Side-chain substitutions in a minibinder against UDP-N-acetylenolpyruvoylglucosamine reductase

This site asks a binder to do two kinds of chemistry at once: cover exposed hydrophobic side chains, and satisfy the polar backbone groups that run between them. It lies on UDP-N-acetylenolpyruvoylglucosamine reductase from Gammaproteobacteria, an enzyme of cell wall precursor synthesis. All interfaces here are computed models, and the effects on binding are predicted from them, not measured.

The target sequence is: MSTERASLKTHNTFALPVNAAHLVIADRIELMIKVWQKTQKRQEPLLVLGEGSNVLFLEDFAGTVMINQFKGIDIREETDAWYLHVGAGENWHGLVCTTLDNGIPGLENLALIPGLVGSAPIQNIGAYGIELKSVCDYVDLLDFNTGAIDRIPTSECGFGYRDSIFKHDFQTGHIIVGVGLRLSKQWSPMLNYGDLTKLDPETGDTTSDI

The starting binder, 78 residues long, is: NREEVARDSEAKVKQLRAFAKSLKAKGRNPALRELFVKLFQSILAALAAGEAYFELDTSDLTLAQWALFVKRYKEPPQ

The predicted pose of the binder on its target:
Amino acid sequence: MSTERASLKTHNTFALPVNAAHLVIADRIELMIKVWQKTQKRQEPLLVLGEGSNVLFLEDFAGTVMINQFKGIDIREETDAWYLHVGAGENWHGLVCTTLDNGIPGLENLALIPGLVGSAPIQNIGAYGIELKSVCDYVDLLDFNTGAIDRIPTSECGFGYRDSIFKHDFQTGHIIVGVGLRLSKQWSPMLNYGDLTKLDPETGDTTSDI
Amino acid sequence: NREEVARDSEAKVKQLRAFAKSLKAKGRNPALRELFVKLFQSILAALAAGEAYFELDTSDLTLAQWALFVKRYKEPPQ
């Protein structure tokens, strides 16, 4: 049977017409845990996707694809900074736009980076002289086996150039479910200068033919 | 079934050959071409290994460069 629900076409940048054995859109923690448990019982692989921005499917996937749609943007203003808690299923560029719409500077140089908020810590995304670690407060990591969520402060995330503990130590059995940000009101002169923030937040790169 | 598999394999080979040809075409950015060649070689290695999917290392590409790679892979110029 062709299973339109199992199609991965709208869930990868290549938009290739491949299918998964199972496809689940997960918008809450309890569902993510249930999906994990089913994959373990079936002894089949689990692939977690957001927008599928760096995945190329070469054939049908003989397992479960789980689409992370665990969303939420909570903004708390304090005297010296804004504190954000963001669900890992939020679109990263959408988050940047939301902060700008609320008059919150600090993320402009990371605009137009593809993918979900939950993907950003894995490679410590960076552009124009800023990296995620400079604005990250913590990362919330779900352990599928225990159901526990560990809040890992930025200093323990092992952030380096395109690198973090999430790239190496938690590749299976875990998923990022939230990211905390601290956007300083006082300590972002390069990022918060009006002249820089009024420039188009594009990548600043031009595409050319190969 | 056997006929469907053979047809899919032929189409995939045709797509890969067209993409490889597009990487040899003259361009204005030899550094970007080198990045695209490395990505394509990674795809070929994954295919030879029988992988169902491959996570590409896009860390050295901008969003626009990545979009160009995807477009050229799907619809190679001819």

The binder lays a short strand against target residues Asn54 to Glu59, while its third helix sits over target Phe14 and Pro114. Each design is built on and compared with the reference, the best design so far, which at first is the starting binder.

F19R replaces a first-helix phenylalanine that has no persistent contact with the target. Predicted binding is essentially unchanged. The arginine finds no partner either, which probably explains the indifference, and it is not kept.

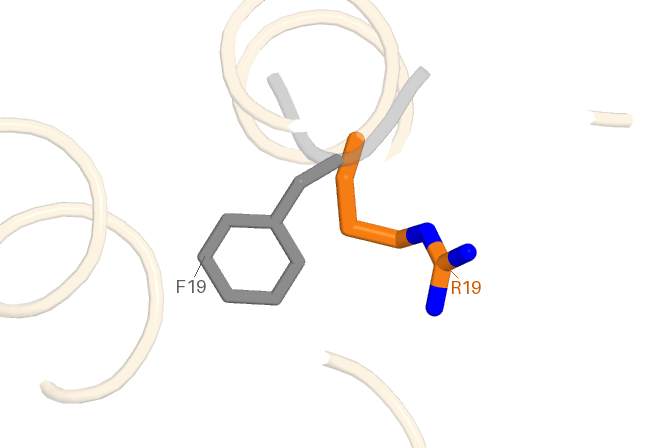
F19R, with the old binder laid onto the new pose, shows the old side chain in gray and the new in orange; target residues, otherwise blue, are too distant to be drawn. These views use one predicted model apiece and draw its polar contacts as dashes; the text goes by what most predictions agree on, which may be fewer bonds.

A46W enlarges a second-helix alanine that just grazes target Leu58. Predicted binding is reduced, and the model cannot place the binder reliably. There may be too little room for an indole ring here, and Ala46 stays.

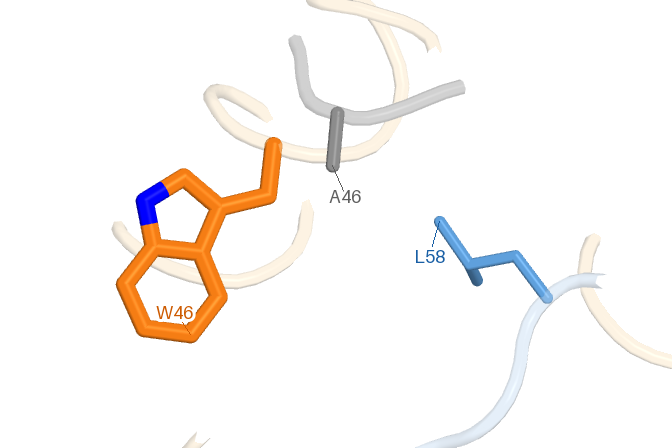
A46W is shown beside target Leu58.

R33M, also in the second helix, removes an arginine with no lasting hold on the target. Predicted binding is greatly improved, and this design becomes the reference. Met33 makes no consistent contact either, but binder Arg2 gains a salt bridge to target Glu59, and binder Leu56 and Trp66 add contacts with target Asn54. The effect seems indirect, perhaps through the way the binder seats itself.

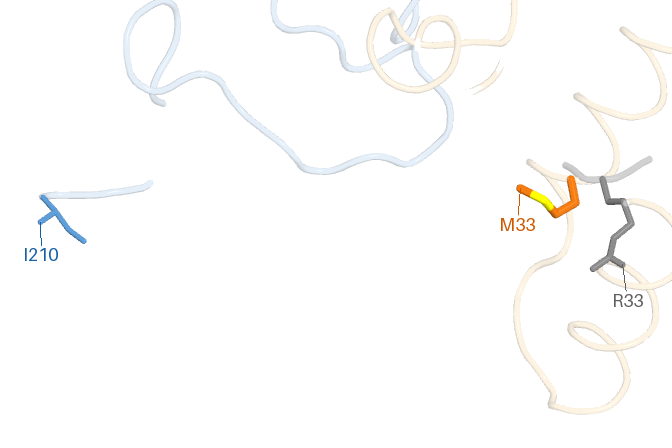
R33M is shown with target Ile210.

The next design combines A52I and F69V. Binder Ala52, in the loop before the strand, forms backbone hydrogen bonds with target Leu58 and Glu59, while Phe69 in the third helix rests on target Phe14. Predicted binding is sharply reduced, no dependable pose emerges, and both are dropped. A branched side chain could crowd the backbone pairing, and valine could leave Phe14 less covered, but the two effects cannot be separated.

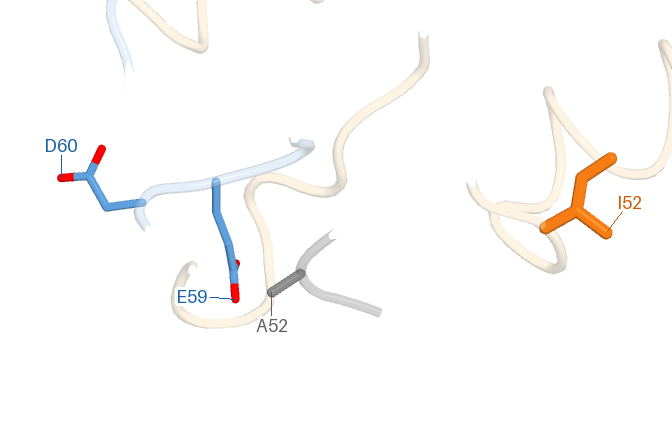
A52I is laid onto the earlier design's pose, near target Glu59 and Asp60.

L47P puts proline in the second helix, where binder Leu47 leans on target Leu58. The result is reduced predicted binding, so leucine remains. Proline hardly reaches Leu58, and contacts shift elsewhere, with binder Ser59 trading target Arg162 for Gln123. Lost hydrophobic cover and a distorted helix are both plausible causes.

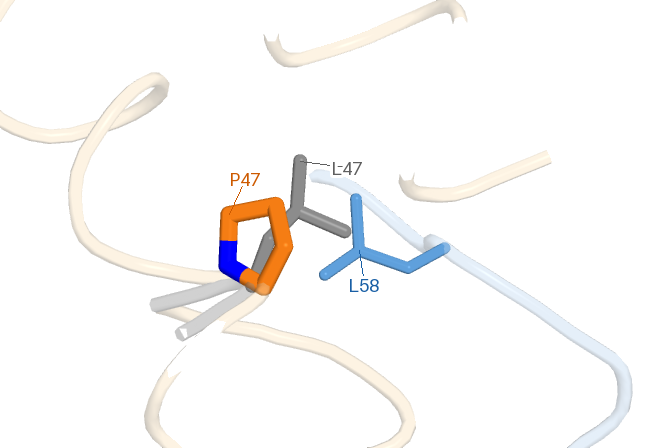
L47P is shown next to target Leu58.

Y53I alters the strand tyrosine that nestles among target Leu47, Val55, Phe57 and Phe61. Predicted binding is reduced. Isoleucine loses Val55 while keeping the others, suggesting that this patch is better filled by a long aromatic side chain. The reference keeps Tyr53.

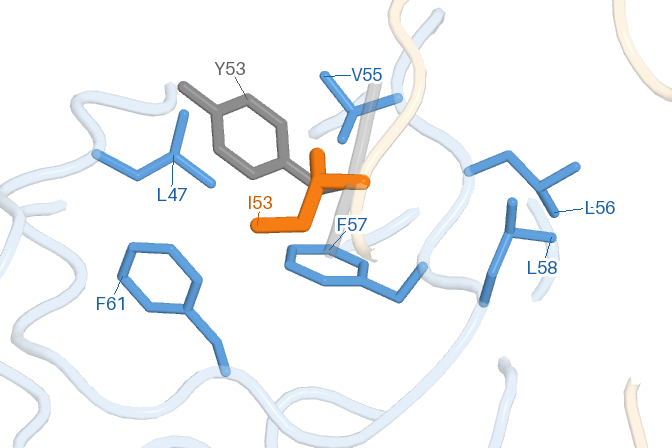
Y53I is shown among target Leu47, Val55, Phe57 and Phe61.

E55D and W66L come together. On the binder strand, Glu55 hydrogen-bonds to target Asn54; in the third helix, Trp66 lies against target Phe14, Ser53 and Asn54 and hydrogen-bonds to the Ser53 backbone. The pair reduces predicted binding and is set aside. The shorter Asp55 only brushes Asn54, Leu66 instead meets target Thr13 and Pro114, and binder Leu56 loses a hydrogen bond to Asn54. A looser grip around Asn54 may contribute, but neither substitution can be blamed alone.

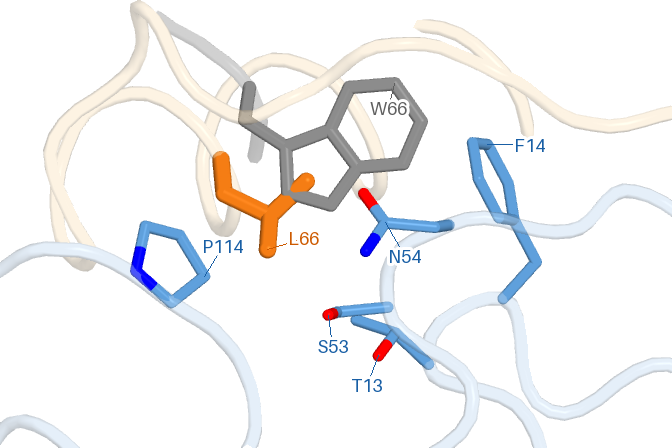
W66L is shown with target Thr13, Phe14, Ser53, Asn54 and Pro114.

F54V shrinks a strand residue that pairs its backbone with target Leu56 and touches both that leucine and target Leu58. Predicted binding is improved, making this the new reference. Valine keeps the pairing and the Leu56 contact but gives up Leu58. The contacts do not explain the gain, though valine's preference for strand geometry might.

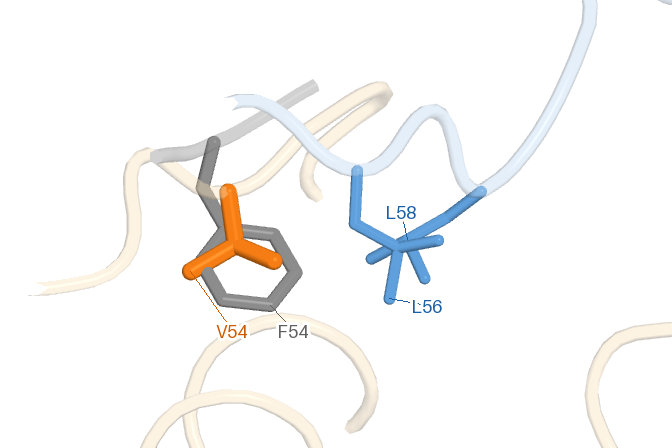
F54V is shown against target Leu56 and Leu58.

L63V shortens a third-helix leucine that sits on target Leu112 and Pro114. Predicted binding is about the same, and Leu63 stays. Valine retains both neighbours and adds target Ile113, so either aliphatic side chain appears to serve.

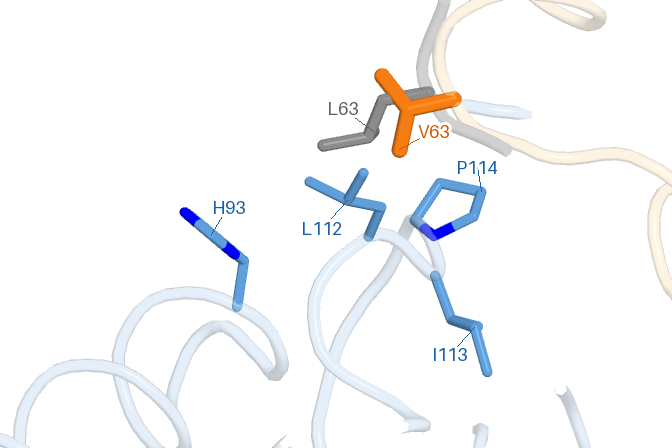
L63V is shown with target His93, Leu112, Ile113 and Pro114.

F19R and W66L are now paired. In the current reference, binder Phe19 touches target Ile210, and Trp66 still engages target Phe14, Ser53 and Asn54. Together they improve predicted binding, and both are carried forward. Arg19 only skims Ile210, Leu66 settles against target Thr13, Ser53 and Pro114, and binder Leu23 reaches target Thr206, although hydrogen bonds to Ser53 and Asn54 are lost. Both substitutions appeared earlier in designs that brought no gain, so their value probably depends on the surrounding sequence, and neither earns sole credit.

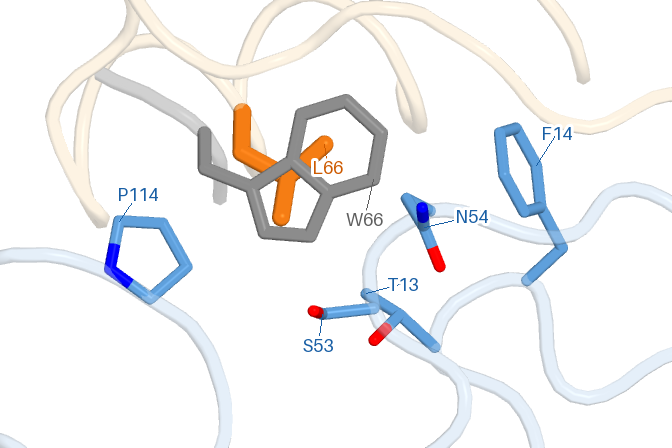
W66L is shown amid target Thr13, Phe14, Ser53, Asn54 and Pro114.

D57L replaces an aspartate in the loop after the strand, in only glancing contact with target Gln123. Predicted binding is greatly reduced, and the binder's placement becomes uncertain. So slight a contact cannot readily account for this; the aspartate, which is retained, may instead help shape the loop.

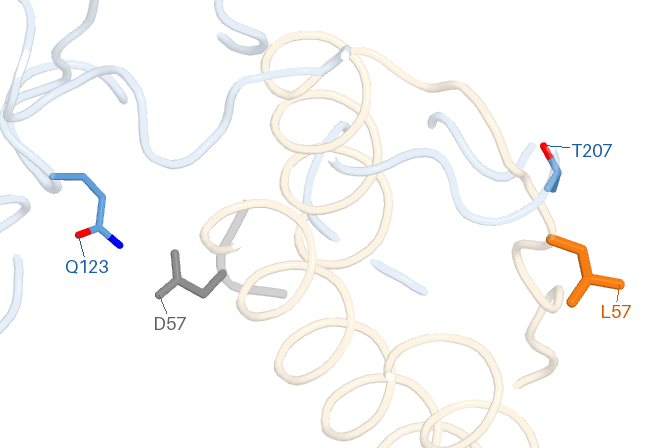
D57L is laid onto the earlier design's pose, with target Gln123 and Thr207.

L32R adds a charge at a second-helix position with no regular target partner. Predicted binding is effectively unchanged, and the reference stands. Arg32 stays unengaged, while binder Leu23 leaves target Thr206 and binder Arg28 loses its salt bridge to target Asp209, suggesting that those contacts count for little.

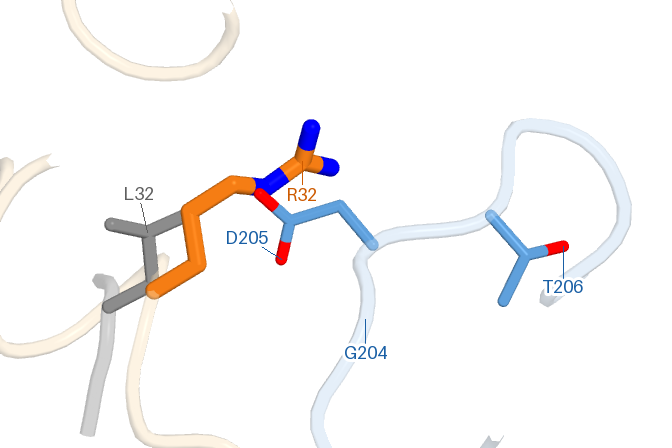
L32R is shown near target Gly204, Asp205 and Thr206.

N29Q lengthens a binder loop residue that lightly touches target Thr203 and Gly204. There is no appreciable change in predicted binding, and Asn29 stays. Gln29 forms backbone hydrogen bonds with target Gly204 and Asp205, and its neighbours gain contacts there too. Such bonds may do little more than replace those made with water.

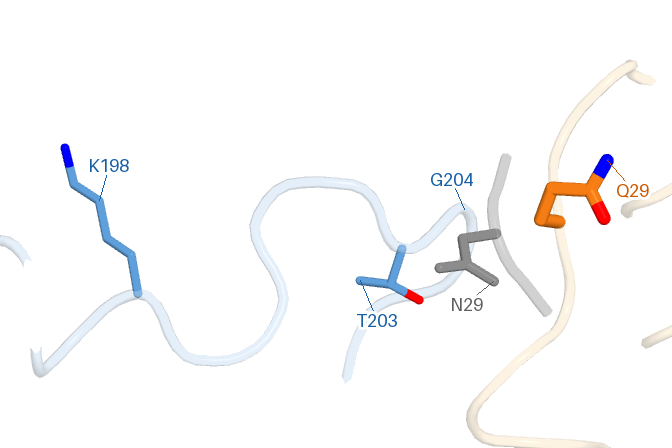
N29Q is shown with target Lys198, Thr203 and Gly204.

A52G and T58N change the loops flanking the binder strand. Ala52 touches target Glu59 alongside its backbone pairing, and Thr58 rests against target Asn54. Predicted binding is roughly unchanged, so neither is adopted. Glycine preserves the pairing without the side-chain contact, and Asn58 keeps Asn54 while adding a hydrogen bond to the target Ser53 backbone. Both may be neutral, or their effects may cancel.

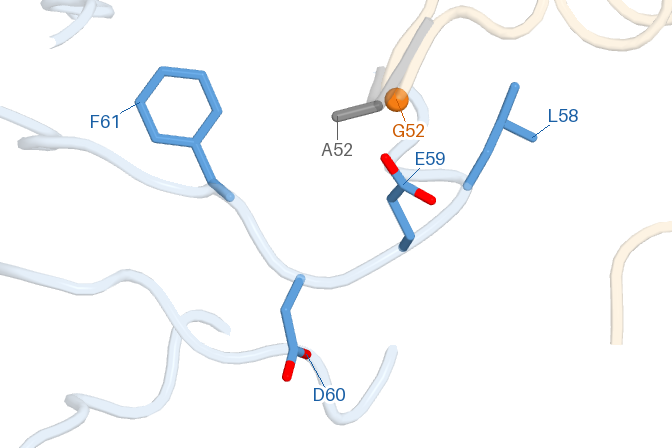
A52G is shown beside target Leu58, Glu59, Asp60 and Phe61.

Q65I replaces a third-helix glutamine that makes marginal contact with target Pro201. Predicted binding is strongly reduced, with no trustworthy pose to interpret, and the substitution is dropped. A beta-branched hydrophobic residue may suit this helical position poorly, but that is conjecture.

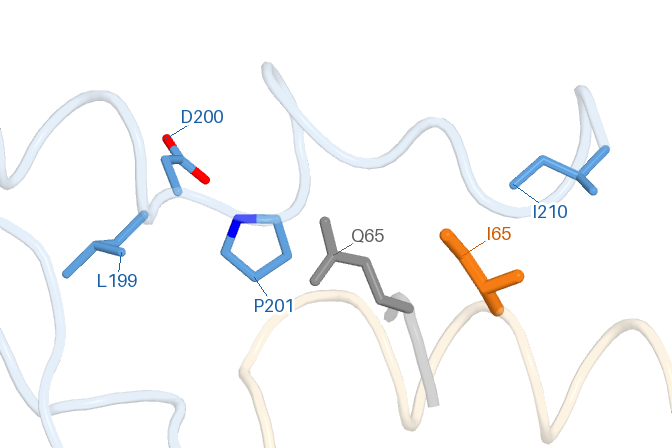
Q65I is shown with target Leu199, Asp200, Pro201 and Ile210.

The best design overall carries F19R, R33M, F54V and W66L, and its predicted binding is greatly improved over the start, with a confidently modelled interface.

Its sequence is: NREEVARDSEAKVKQLRARAKSLKAKGRNPALMELFVKLFQSILAALAAGEAYVELDTSDLTLAQLALFVKRYKEPPQ

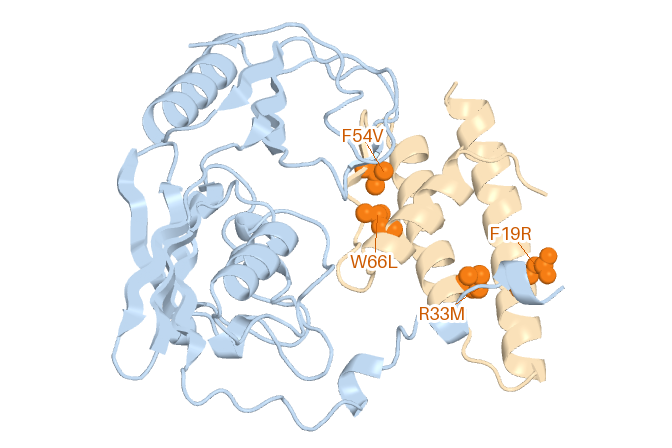
The whole final complex has the target in pale blue, the binder in pale orange, and side chains that differ from the start as orange spheres.

The predictions favor a binder that pairs its backbone with the target strand through positions 52, 54 and 56, and surrounds that pairing with hydrophobic side chains. That means a small residue at 52, aromatic Tyr53 in the patch around target Phe57, valine over phenylalanine at 54, and binder Ile43 and Leu47 covering target Leu56 and Leu58. On the third helix, Phe69, Val70, Tyr73 and Lys74 gather around target Phe14, while aliphatic residues at 63 and 66 cover target Pro114. Binder positions with little direct contact matter too: methionine is favored over arginine at 33, and polar Asp57 and Gln65 over the hydrophobic replacements tried. The predictions argue against bulk at 46, proline at 47, and the paired substitutions A52I with F69V and E55D with W66L, and they show little reward for extra hydrogen bonds near target Gly204 and Asp205.